The surface of EutR that this nanobody covers is built mostly from helices, with short loops at its edges. Leucine, isoleucine and alanine side chains give it greasy patches, arginines and histidines lie among them, and one loop brings a glycine to the surface. EutR is a helix-turn-helix transcriptional activator from Gammaproteobacteria that switches on genes for ethanolamine use. Everything said here about structure or binding was computed, and none of it was measured at the bench.

Target, EutR: MLAMGTMLEEAQPMVSAESVSHQSYRRLLAQAREYVLENSAEPLTVLDLCQQLYVSRRTLQNAFHAILGIGPNAWLKRIRLNAVRRELISPWSERETVKEAAMQWGFWHLGQFATDYQQLFAEKPSMTLHHRLRQWV
Starting nanobody: QVQLVESGGGLVQPGGSLRLSCAASGFTFTEYAMNWYRQVPGQGLEWVTSISYDGSASYADSVKGRFTVSRDNPKSTVSLQMNSLKPEDTGVYYCMAIDVLNVDRYHWGQGTQVTVSS

Backbone model:
């Protein structure tokens, strides 16, 4: 029998043939994600990523844009928006207001936060909290 | 079930244009960055372009100014407008979706053939 599943490789070999630079970029992004998850209690900065991953800001920018079409700042903001949403959904959260949850994750301009949140989730943050309260009553 | 279905490939003369489309289903489209890759005969897979949920896009140097990527989030589609096509652009074009927050989660389409020849 063949050492690898060559019978399925028509769908899989294309991934393994990806250019070396893009494989390296995807690995770098995976490492960035692992670091963020291991440090999820605090908002991280692009500088933190550069220092942890031992890469320049330019390299990080290039990797993020090439793979995701956005820069690392926008990526970190999306992580923080998702963290706020997890707080607003969770019946175990000690945060009882949108303001408390947003501020925990580094959002001090609440009008802009609400706009960004709605753009990403197609729902106002107040409505997310409302659904939590209705579901758990 | 995740599906990515490319369409719009075909035979075109040098200098011509084609528009590729990729229809996505089975995942929350705005959670994914969308990519086009191509496999050129005799070469490995080459990255062509990436586009984020908000329309921000990046391009390989070889296609800048000739190709334009766009996405329609309500319809869960991504498109690639290819102008001023060259024989070097011949290949199988693949749509790829990658989860912005979990880059180990990605999906490939089946590909569509583009042939630039007289």
């Amino acid at each position: 029998m063949l050492a690898m599943g060559t019978m399925l490789e028509e769908a899989q070999p294309m991934v393994s043939a990806e250019s070396v630079s893009h494989q390296s970029y995807r690995r770098l992004l995976a490492q960035a994600r692992e670091y963020v998850l291991e440090n999820s209690a605090e908002p991280l900065t692009v500088l933190d990523l550069c220092q942890q991953l031992y890469v320049s800001r330019r390299t990080l920018q290039n990797a993020f844009h090439a793979i995701l079409g956005i820069g690392p700042n926008a990526w970190l903001k999306r992580i923080r928006l998702n963290a706020v949403r997890r707080e607003l959904i969770s019946p175990w959260s000690e945060r009882e207001t949108v303001k408390e949850a947003a501020m925990q994750w580094g959002f001090w301009h609440l009008g802009q936060f609400a706009t960004d949140y709605q753009q990403l989730f197609a729902e106002k943050p107040s409505m997310t909290l409302h659904h939590r309260l209705r579901q758990w009553v | 079930q995740v599906q990515l279905v490319e369409s719009g490939g075909g035979l075109v003369q040098p200098g011509g244009s084609l528009r590729l489309s990729c229809a996505a289903s089975g995942f929350t489209f705005t959670e994914y960055a969308m990519n086009w890759y191509r496999q050129v005969p005799g070469q490995g897979l080459e990255w062509v372009t990436s586009i984020s949920y908000d329309g921000s896009a990046s391009y390989a140097d070889s296609v800048k100014g000739r190709f334009t990527v766009s996405r329609d989030n309500p319809k869960s589609t991504v498109s690639l407008q290819m102008n001023s096509l060259k024989p070097e652009d011949t290949g199988v074009y693949y749509c790829m979706a990658i989860d912005v927050l979990n880059v180990d989660r990605y999906h490939w389409g089946q590909g569509t053939q583009v042939t630039v020849s007289s």

Residues are numbered sequentially along each chain shown, not by an antibody scheme. In the starting model, CDR3 did much of the work: Ile98 packed on the target's Ile67, Val103 on its Leu29, Ala30 and Leu68, and Leu101 on its Arg78 and Ile79. In CDR2, the side chains of Ser50 and Ser58 hydrogen-bonded to the target backbone at Ala66 and His65. This design was the first baseline.

The first mutant combined p.Ser58Tyr in CDR2 with p.Ile98Val and p.Leu101Tyr in CDR3. By the model's reckoning, it was a stronger binder than the baseline. Tyr58 still hydrogen-bonded to the target's His65 and now packed on Gly69 as well. Val98 touched Leu68 besides Ile67, and Tyr101 extended its packing from Arg78 and Ile79 to Asn82. The larger, part-polar tyrosines probably suited this mixed surface, but the three mutations were not separated. All three were carried forward.

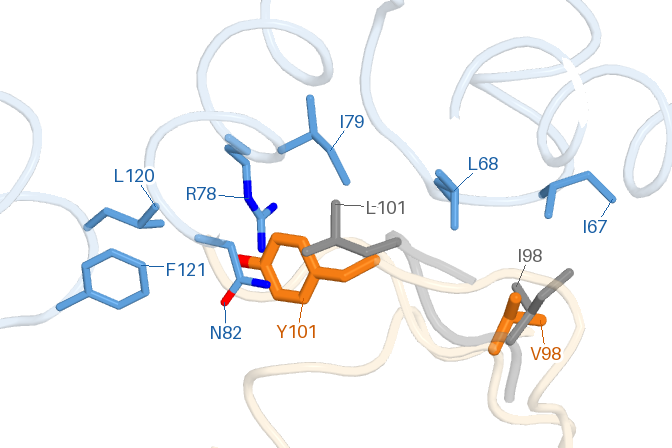
p.Leu101Tyr and p.Ile98Val, old side chains gray, new ones orange, near target residues (blue) including Ile67, Leu68, Arg78 and Asn82. Dashes in these pictures mark polar contacts in a single prediction; the text counts only contacts that most of the models share.

Next came p.Ser50Asp, p.Ile51Val and p.Tyr58Ile, all in CDR2. This mutant was scored as strongly detrimental to predicted binding. The model could not place it reliably, so no new contacts can be read. In the baseline, Ser50 held the Ala66 backbone and Tyr58 held His65, while Ile51 had no steady contact. Isoleucine cannot hydrogen-bond through its side chain, which may have cost the His65 contact. The baseline stood.

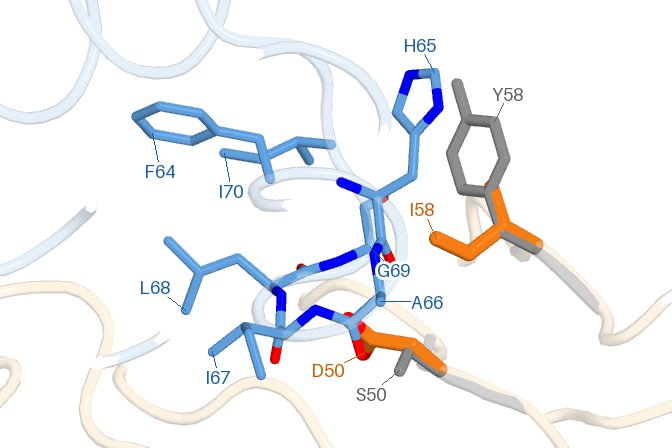
p.Tyr58Ile and p.Ser50Asp, laid onto the earlier design's pose, near target residues including His65, Ala66 and Gly69.

p.Asn35Thr in CDR1 with p.Ser52Lys in CDR2: a much worse binder, by prediction. Asn35 had only grazed the target's Ala66 and Ile67, whereas Ser52 had packed on Gly69. The mutant's placement was again too uncertain to interpret. A long, charged lysine may have fitted poorly where a small serine had sat, though the threonine could have contributed. Neither mutation was kept.

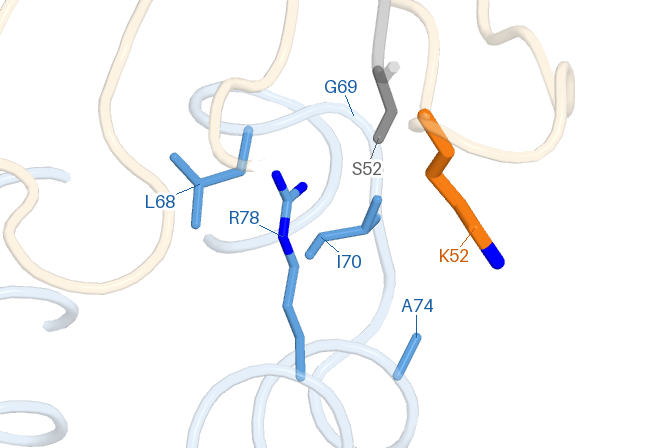
p.Ser52Lys near target residues Leu68, Gly69, Ile70, Ala74 and Arg78.

The fourth mutant carried p.Ser50Pro alone. With it in place, predicted binding fell sharply. Pro50 packed on the target's Ala66 and Gly69, but the serine's hydrogen bond to the Ala66 backbone was gone. Proline has no hydroxyl with which to replace it, and that loss probably outweighed the added packing. Ser50 stayed in the baseline.

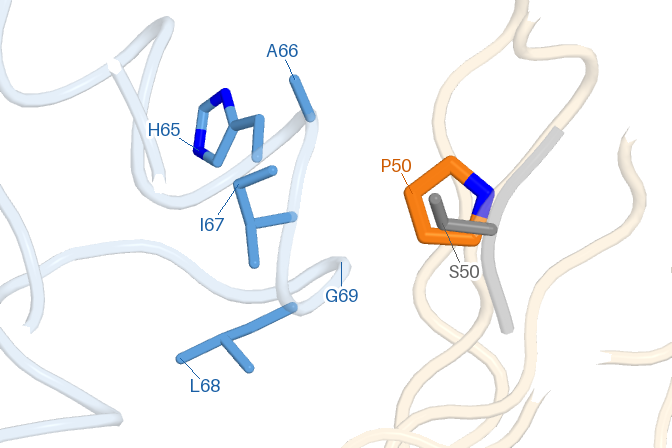
p.Ser50Pro near target residues His65, Ala66, Ile67, Leu68 and Gly69.

p.Ser56Ala in CDR2 was then joined with p.Asp99Arg and p.Asp104Ala in CDR3. By the model's reckoning, this mutant was a far weaker binder than the baseline. The three original residues had made only marginal contact, with the target's Gly69, Leu68 and Ala30 respectively, and the new pose was not dependable. Replacing acidic Asp99 with a basic residue may have been unfavorable near a surface containing arginines, but the trio cannot be untangled. The baseline was unchanged.

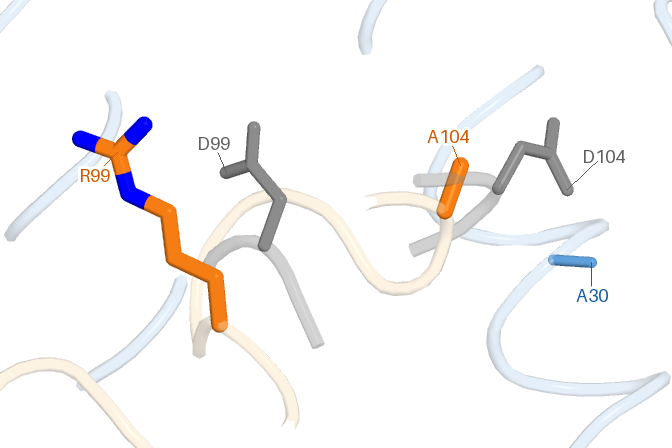
p.Asp104Ala and p.Asp99Arg near target residue Ala30.

The sixth mutant brought together p.Tyr53Thr and p.Tyr58Ser in CDR2 and p.Val103Phe in CDR3. It was scored, and the predicted verdict was severely detrimental. In the baseline, Tyr53 packed on the target's Arg78 and Leu120, Tyr58 engaged His65 and Gly69, and Val103 sat against Leu29, Ala30 and Leu68. No trustworthy arrangement emerged for the replacements. Two aromatic side chains were lost at once, a likely cost, but phenylalanine's share was unclear. The baseline remained.

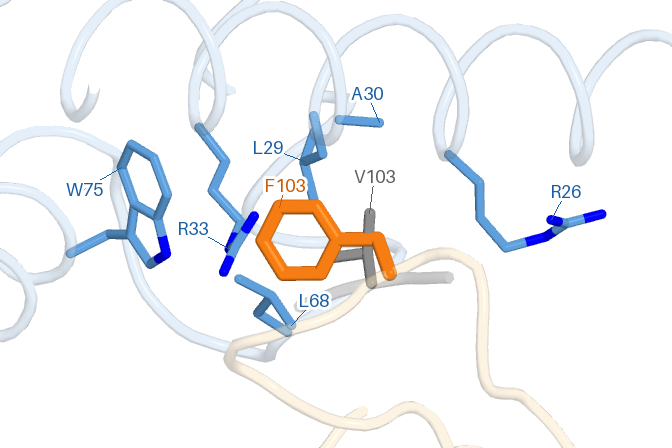
p.Val103Phe near target residues Arg26, Leu29, Ala30, Arg33, Leu68 and Trp75.

p.Ser50Asp with p.Tyr101His: a much worse binder, by prediction. Ser50 had hydrogen-bonded to the Ala66 backbone, and Tyr101 had packed on the target's Arg78, Ile79 and Asn82 while its backbone bonded to Arg33. The model gave no secure view of what replaced these contacts. Histidine is smaller than tyrosine and may have covered less of this surface, but the aspartate was changed alongside it. Neither was carried forward.

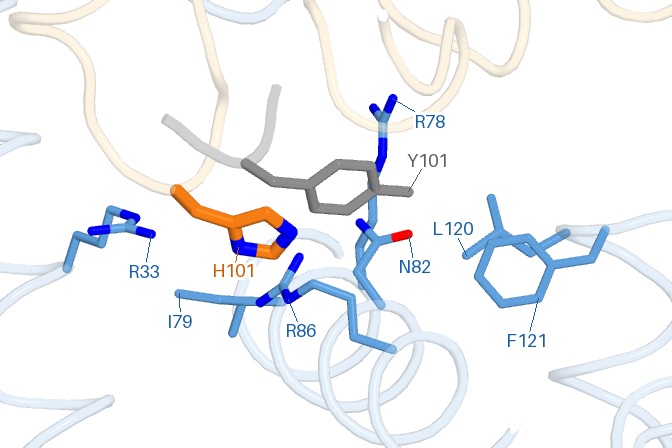
p.Tyr101His near target residues including Arg33, Arg78, Ile79, Asn82 and Phe121.

The next mutant paired p.Tyr58Thr with p.Tyr101Glu. With both in place, predicted binding dropped steeply. Thr58 hydrogen-bonded to the His65 backbone but lost the packing on Gly69. Glu101 formed a salt bridge with the target's Arg86 and a hydrogen bond to Asn82, yet no longer packed on Arg78. The pose also shifted. The new polar contacts apparently did not repay the lost aromatic surface, and both tyrosines stayed.

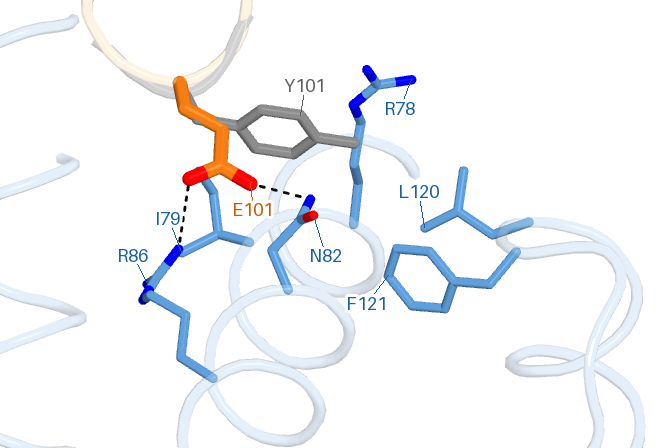
p.Tyr101Glu near target residues Arg78, Ile79, Asn82, Arg86, Leu120 and Phe121.

p.Tyr53Glu, in CDR2, was made alone. By the model's reckoning, this mutant was a stronger binder than the baseline. Tyr53 had packed on the target's Arg78 and Leu120; Glu53 instead formed a salt bridge with Arg78. As the pose shifted, Asp54 bridged to the same arginine and Asn35 hydrogen-bonded to the Ile67 backbone, while Leu45 lost a backbone hydrogen bond to Ser16. Opposite charges meeting at Arg78 probably explain the gain. Glu53 joined the baseline.

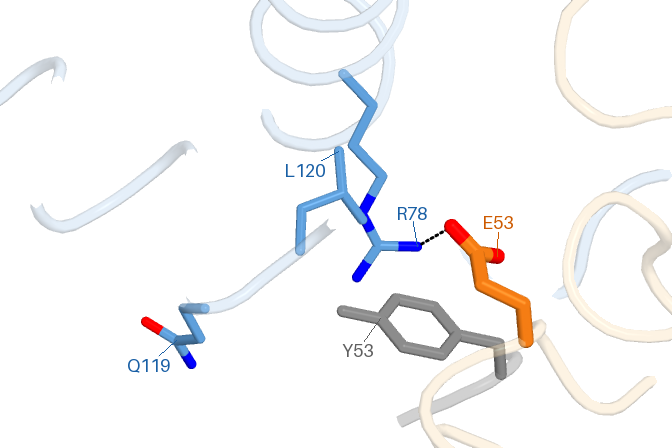
p.Tyr53Glu near target residues Arg78, Gln119 and Leu120.

Then came p.Ser50Gly and p.Asp54Ala in CDR2 with p.Asn102Val in CDR3. This mutant was scored as heavily detrimental to predicted binding. The baseline's Ser50 hydrogen-bonded to the His65 and Ala66 backbones, Asp54 bridged to Arg78, and Asn102 packed on the target's Arg33. The mutant could not be modelled with assurance. All three replacements lacked the polar side chain of the original, a plausible common cause, and none was kept.

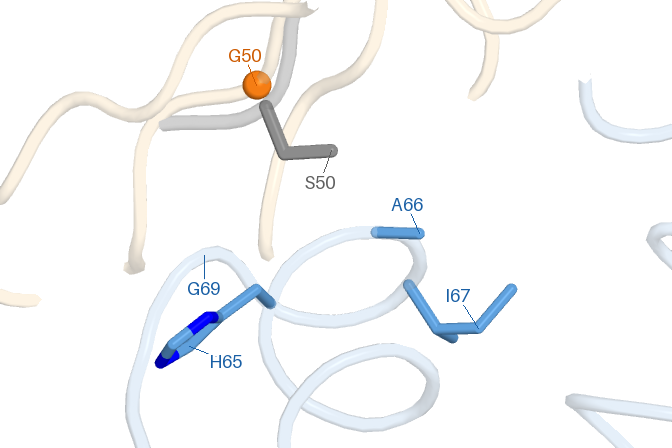
p.Ser50Gly, laid onto the earlier design's pose, near target residues His65, Ala66, Ile67 and Gly69.

p.Asn102Ser alone: a much worse binder, by prediction. Asn102 had packed on the target's Arg33, and the shorter serine just grazed it. The pose moved too: Tyr101 packed on Arg86 rather than Arg78, and Val103 lost Leu68. Serine was probably too small to support the contact with Arg33. Asn102 was retained.

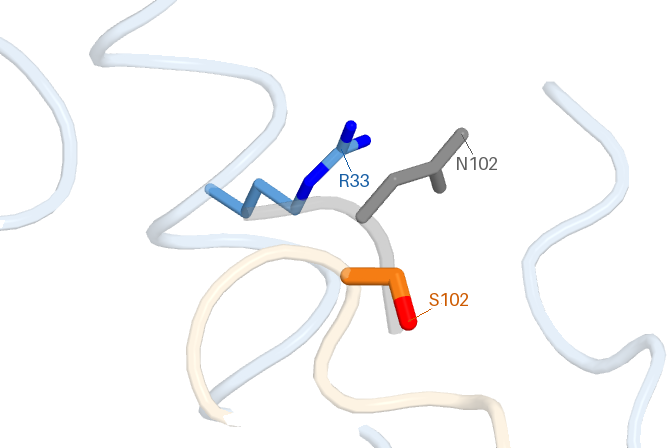
p.Asn102Ser near target residue Arg33.

The twelfth mutant tested p.Val103Phe by itself. With it in place, predicted binding fell a long way. Phe103 kept the contacts with the target's Leu29, Ala30 and Leu68 and added Arg33 and Trp75, so locally it touched more. The pose shifted, however, and Tyr101 no longer packed on Arg78. The bulkier ring may have disturbed its surroundings. Val103 stayed in the baseline.

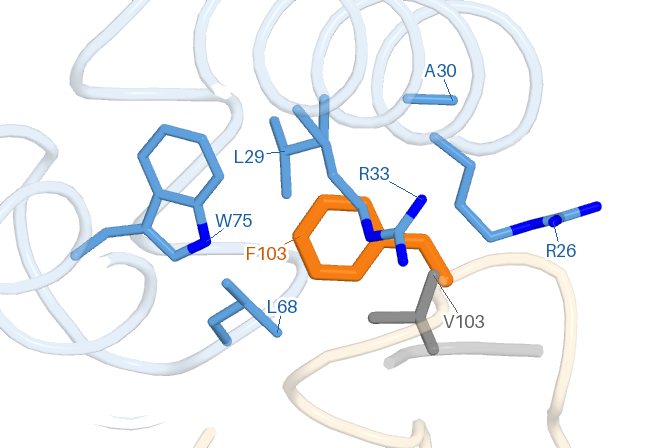
p.Val103Phe near target residues Arg26, Leu29, Ala30, Arg33, Leu68 and Trp75.

p.Glu31Asp in CDR1 was combined with p.Asp99Asn in CDR3. By the model's reckoning, this mutant was a stronger binder than the baseline. Glu31 had made no steady contact, whereas Asp31 formed a salt bridge with the target's Arg85. Residue 99 brushed Leu68 both before and after, and Tyr101 additionally packed on Phe121. The new charge pairing is a likely contributor, but the pair was not split. Both mutations entered the baseline.

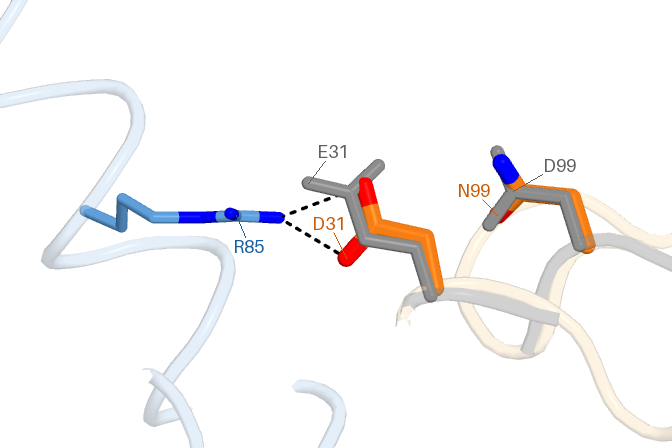
p.Glu31Asp and p.Asp99Asn, with the old binder laid onto the new pose, near target residue Arg85.

Two CDR3 mutations followed together, p.Tyr101Asn and p.Val103Ala. The mutant was scored, and the predicted verdict was strongly detrimental. Asn101 kept the backbone hydrogen bond to Arg33 and gained one to Asn82, but lost the tyrosine's packing on Arg78, Ile79, Asn82 and Phe121. Ala103 reached only Leu29. The salt bridges from Asp31 to Arg85 and from Asp54 to Arg78 also disappeared. Both replacements were smaller, which probably left greasy target surface uncovered. The baseline held.

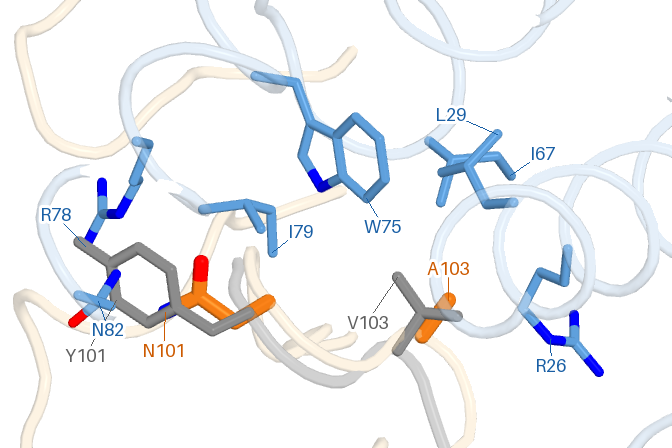
p.Tyr101Asn and p.Val103Ala near target residues including Leu29, Arg78, Ile79 and Asn82.

p.Val100Leu, in CDR3: no real change in predicted binding. Leu100 kept the backbone hydrogen bond to the target's Trp75 and added packing on Leu68. Ser52 and Trp47 also gained contacts, but Tyr37 lost its hydrogen bond to His22. These gains and losses may have roughly cancelled. The baseline kept Val100.

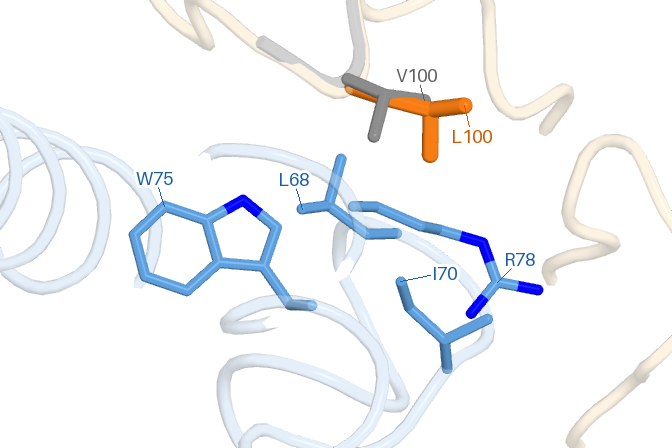
p.Val100Leu near target residues Leu68, Ile70, Trp75 and Arg78.

p.Asp104Phe was the only mutation in the next mutant. With it in place, predicted binding fell sharply. Asp104 had scarcely met the target's Ala30, while Phe104 packed against it. Elsewhere, Asp31 lost its salt bridge with Arg85 and Tyr101 its packing on Phe121. A bulky, uncharged ring in place of a small acid may have unsettled those contacts. Asp104 remained.

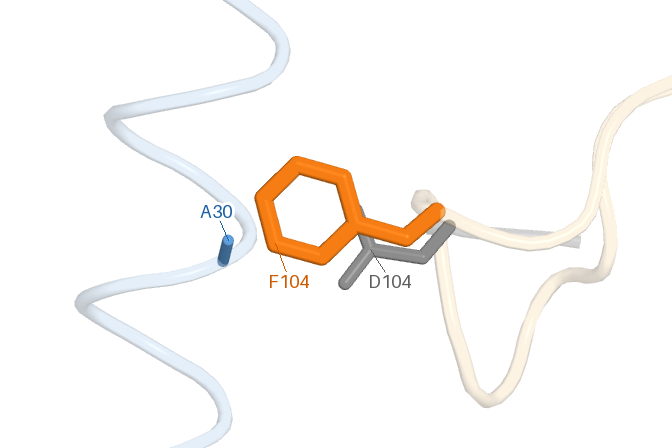
p.Asp104Phe near target residue Ala30.

The seventeenth mutant joined p.Glu53Tyr and p.Tyr58Ser in CDR2 with p.Tyr101Pro in CDR3. By the model's reckoning, it was a far weaker binder than the baseline. Tyr53 still packed on Leu120 but gave up the salt bridge with Arg78. Ser58 kept only its hydrogen bond to His65, and Pro101 only its backbone bond to Arg33. Asp31 switched from Arg85 to Arg78, and Asp54 lost Arg78. Lost charge pairing and aromatic packing probably both mattered. None of the three was kept.

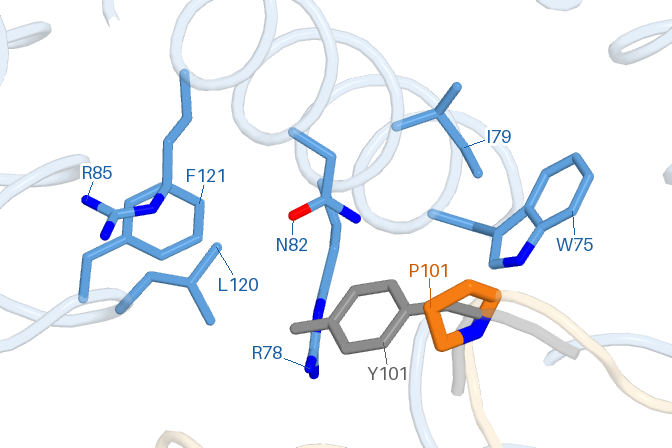
p.Tyr101Pro near target residues including Arg78, Ile79, Asn82, Arg85 and Phe121.

Last came p.Ser50Gly, p.Glu53Asp and p.Tyr101Gln. This mutant was scored as severely detrimental to predicted binding. Gly50 had no steady contact, and Asp53 kept the salt bridge with Arg78 but not the packing on Leu120. Gln101 hydrogen-bonded to Asn82 and Arg86, yet packed only on Asn82. Trp47 lost Ala66, and Asp31 lost Arg85. Hydrogen bonds from glutamine probably could not replace tyrosine's broad packing, though the mutations were not separated. The baseline was left as it was.

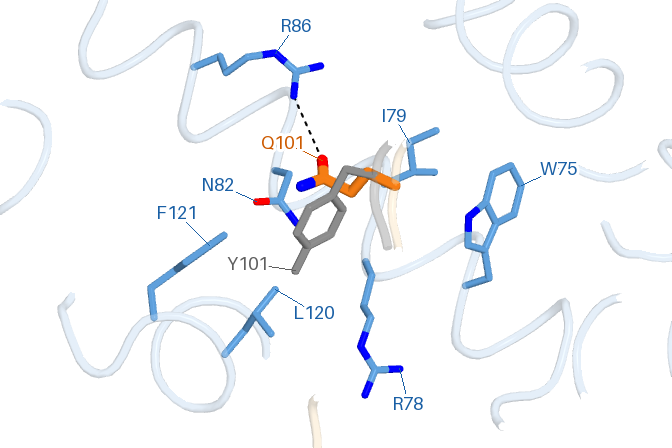
p.Tyr101Gln near target residues including Arg78, Ile79, Asn82, Arg86 and Phe121.

The best design overall was therefore the baseline set by p.Glu31Asp and p.Asp99Asn, which also carried p.Ser58Tyr, p.Ile98Val, p.Leu101Tyr and p.Tyr53Glu. It was predicted to bind far better than the starting nanobody.

Final nanobody: QVQLVESGGGLVQPGGSLRLSCAASGFTFTDYAMNWYRQVPGQGLEWVTSISEDGSAYYADSVKGRFTVSRDNPKSTVSLQMNSLKPEDTGVYYCMAVNVYNVDRYHWGQGTQVTVSS

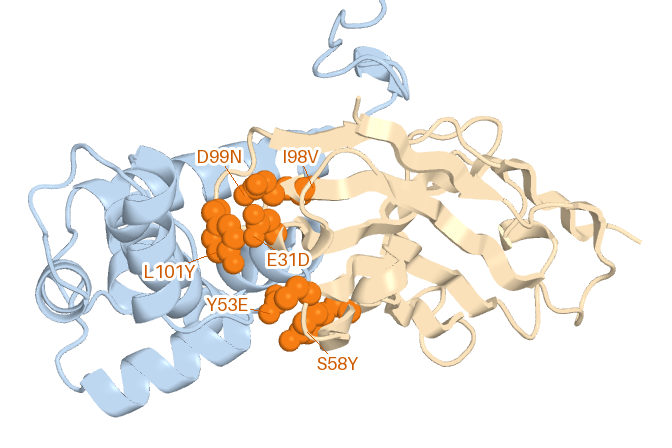
The whole final complex, target pale blue and binder pale orange, with side chains that differ from the start as orange spheres.

For this face of EutR, the predictions favored acidic side chains opposite the arginines: Glu53 and Asp54 at Arg78, and Asp31 at Arg85. Only the tyrosine-to-glutamate change at 53 was shown to help by itself. Position 101 appeared to want a tyrosine, packed across Arg78, Ile79, Asn82 and Phe121; histidine, glutamate, asparagine, proline and glutamine all appeared in weaker mutants, though always with other mutations. Tyrosine at 58 was likewise favored for pairing a hydrogen bond to His65 with packing on Gly69, with the same caution.

Other positions called for restraint. Ser50 was best left to hydrogen-bond to the Ala66 backbone: proline failed there alone, and aspartate and glycine failed in combinations. Val103 suited the pocket formed by Leu29, Ala30 and Leu68, where phenylalanine was too costly and alanine, tested only in a pair, reached less. Asn102 was favored against Arg33 and Asp104 beside Ala30, while position 100 tolerated valine or leucine. The things to avoid, on these predictions, were bulk at 103 and 104, loss of the polar side chain at 50, and trading tyrosine's broad packing at 101 for a few polar contacts.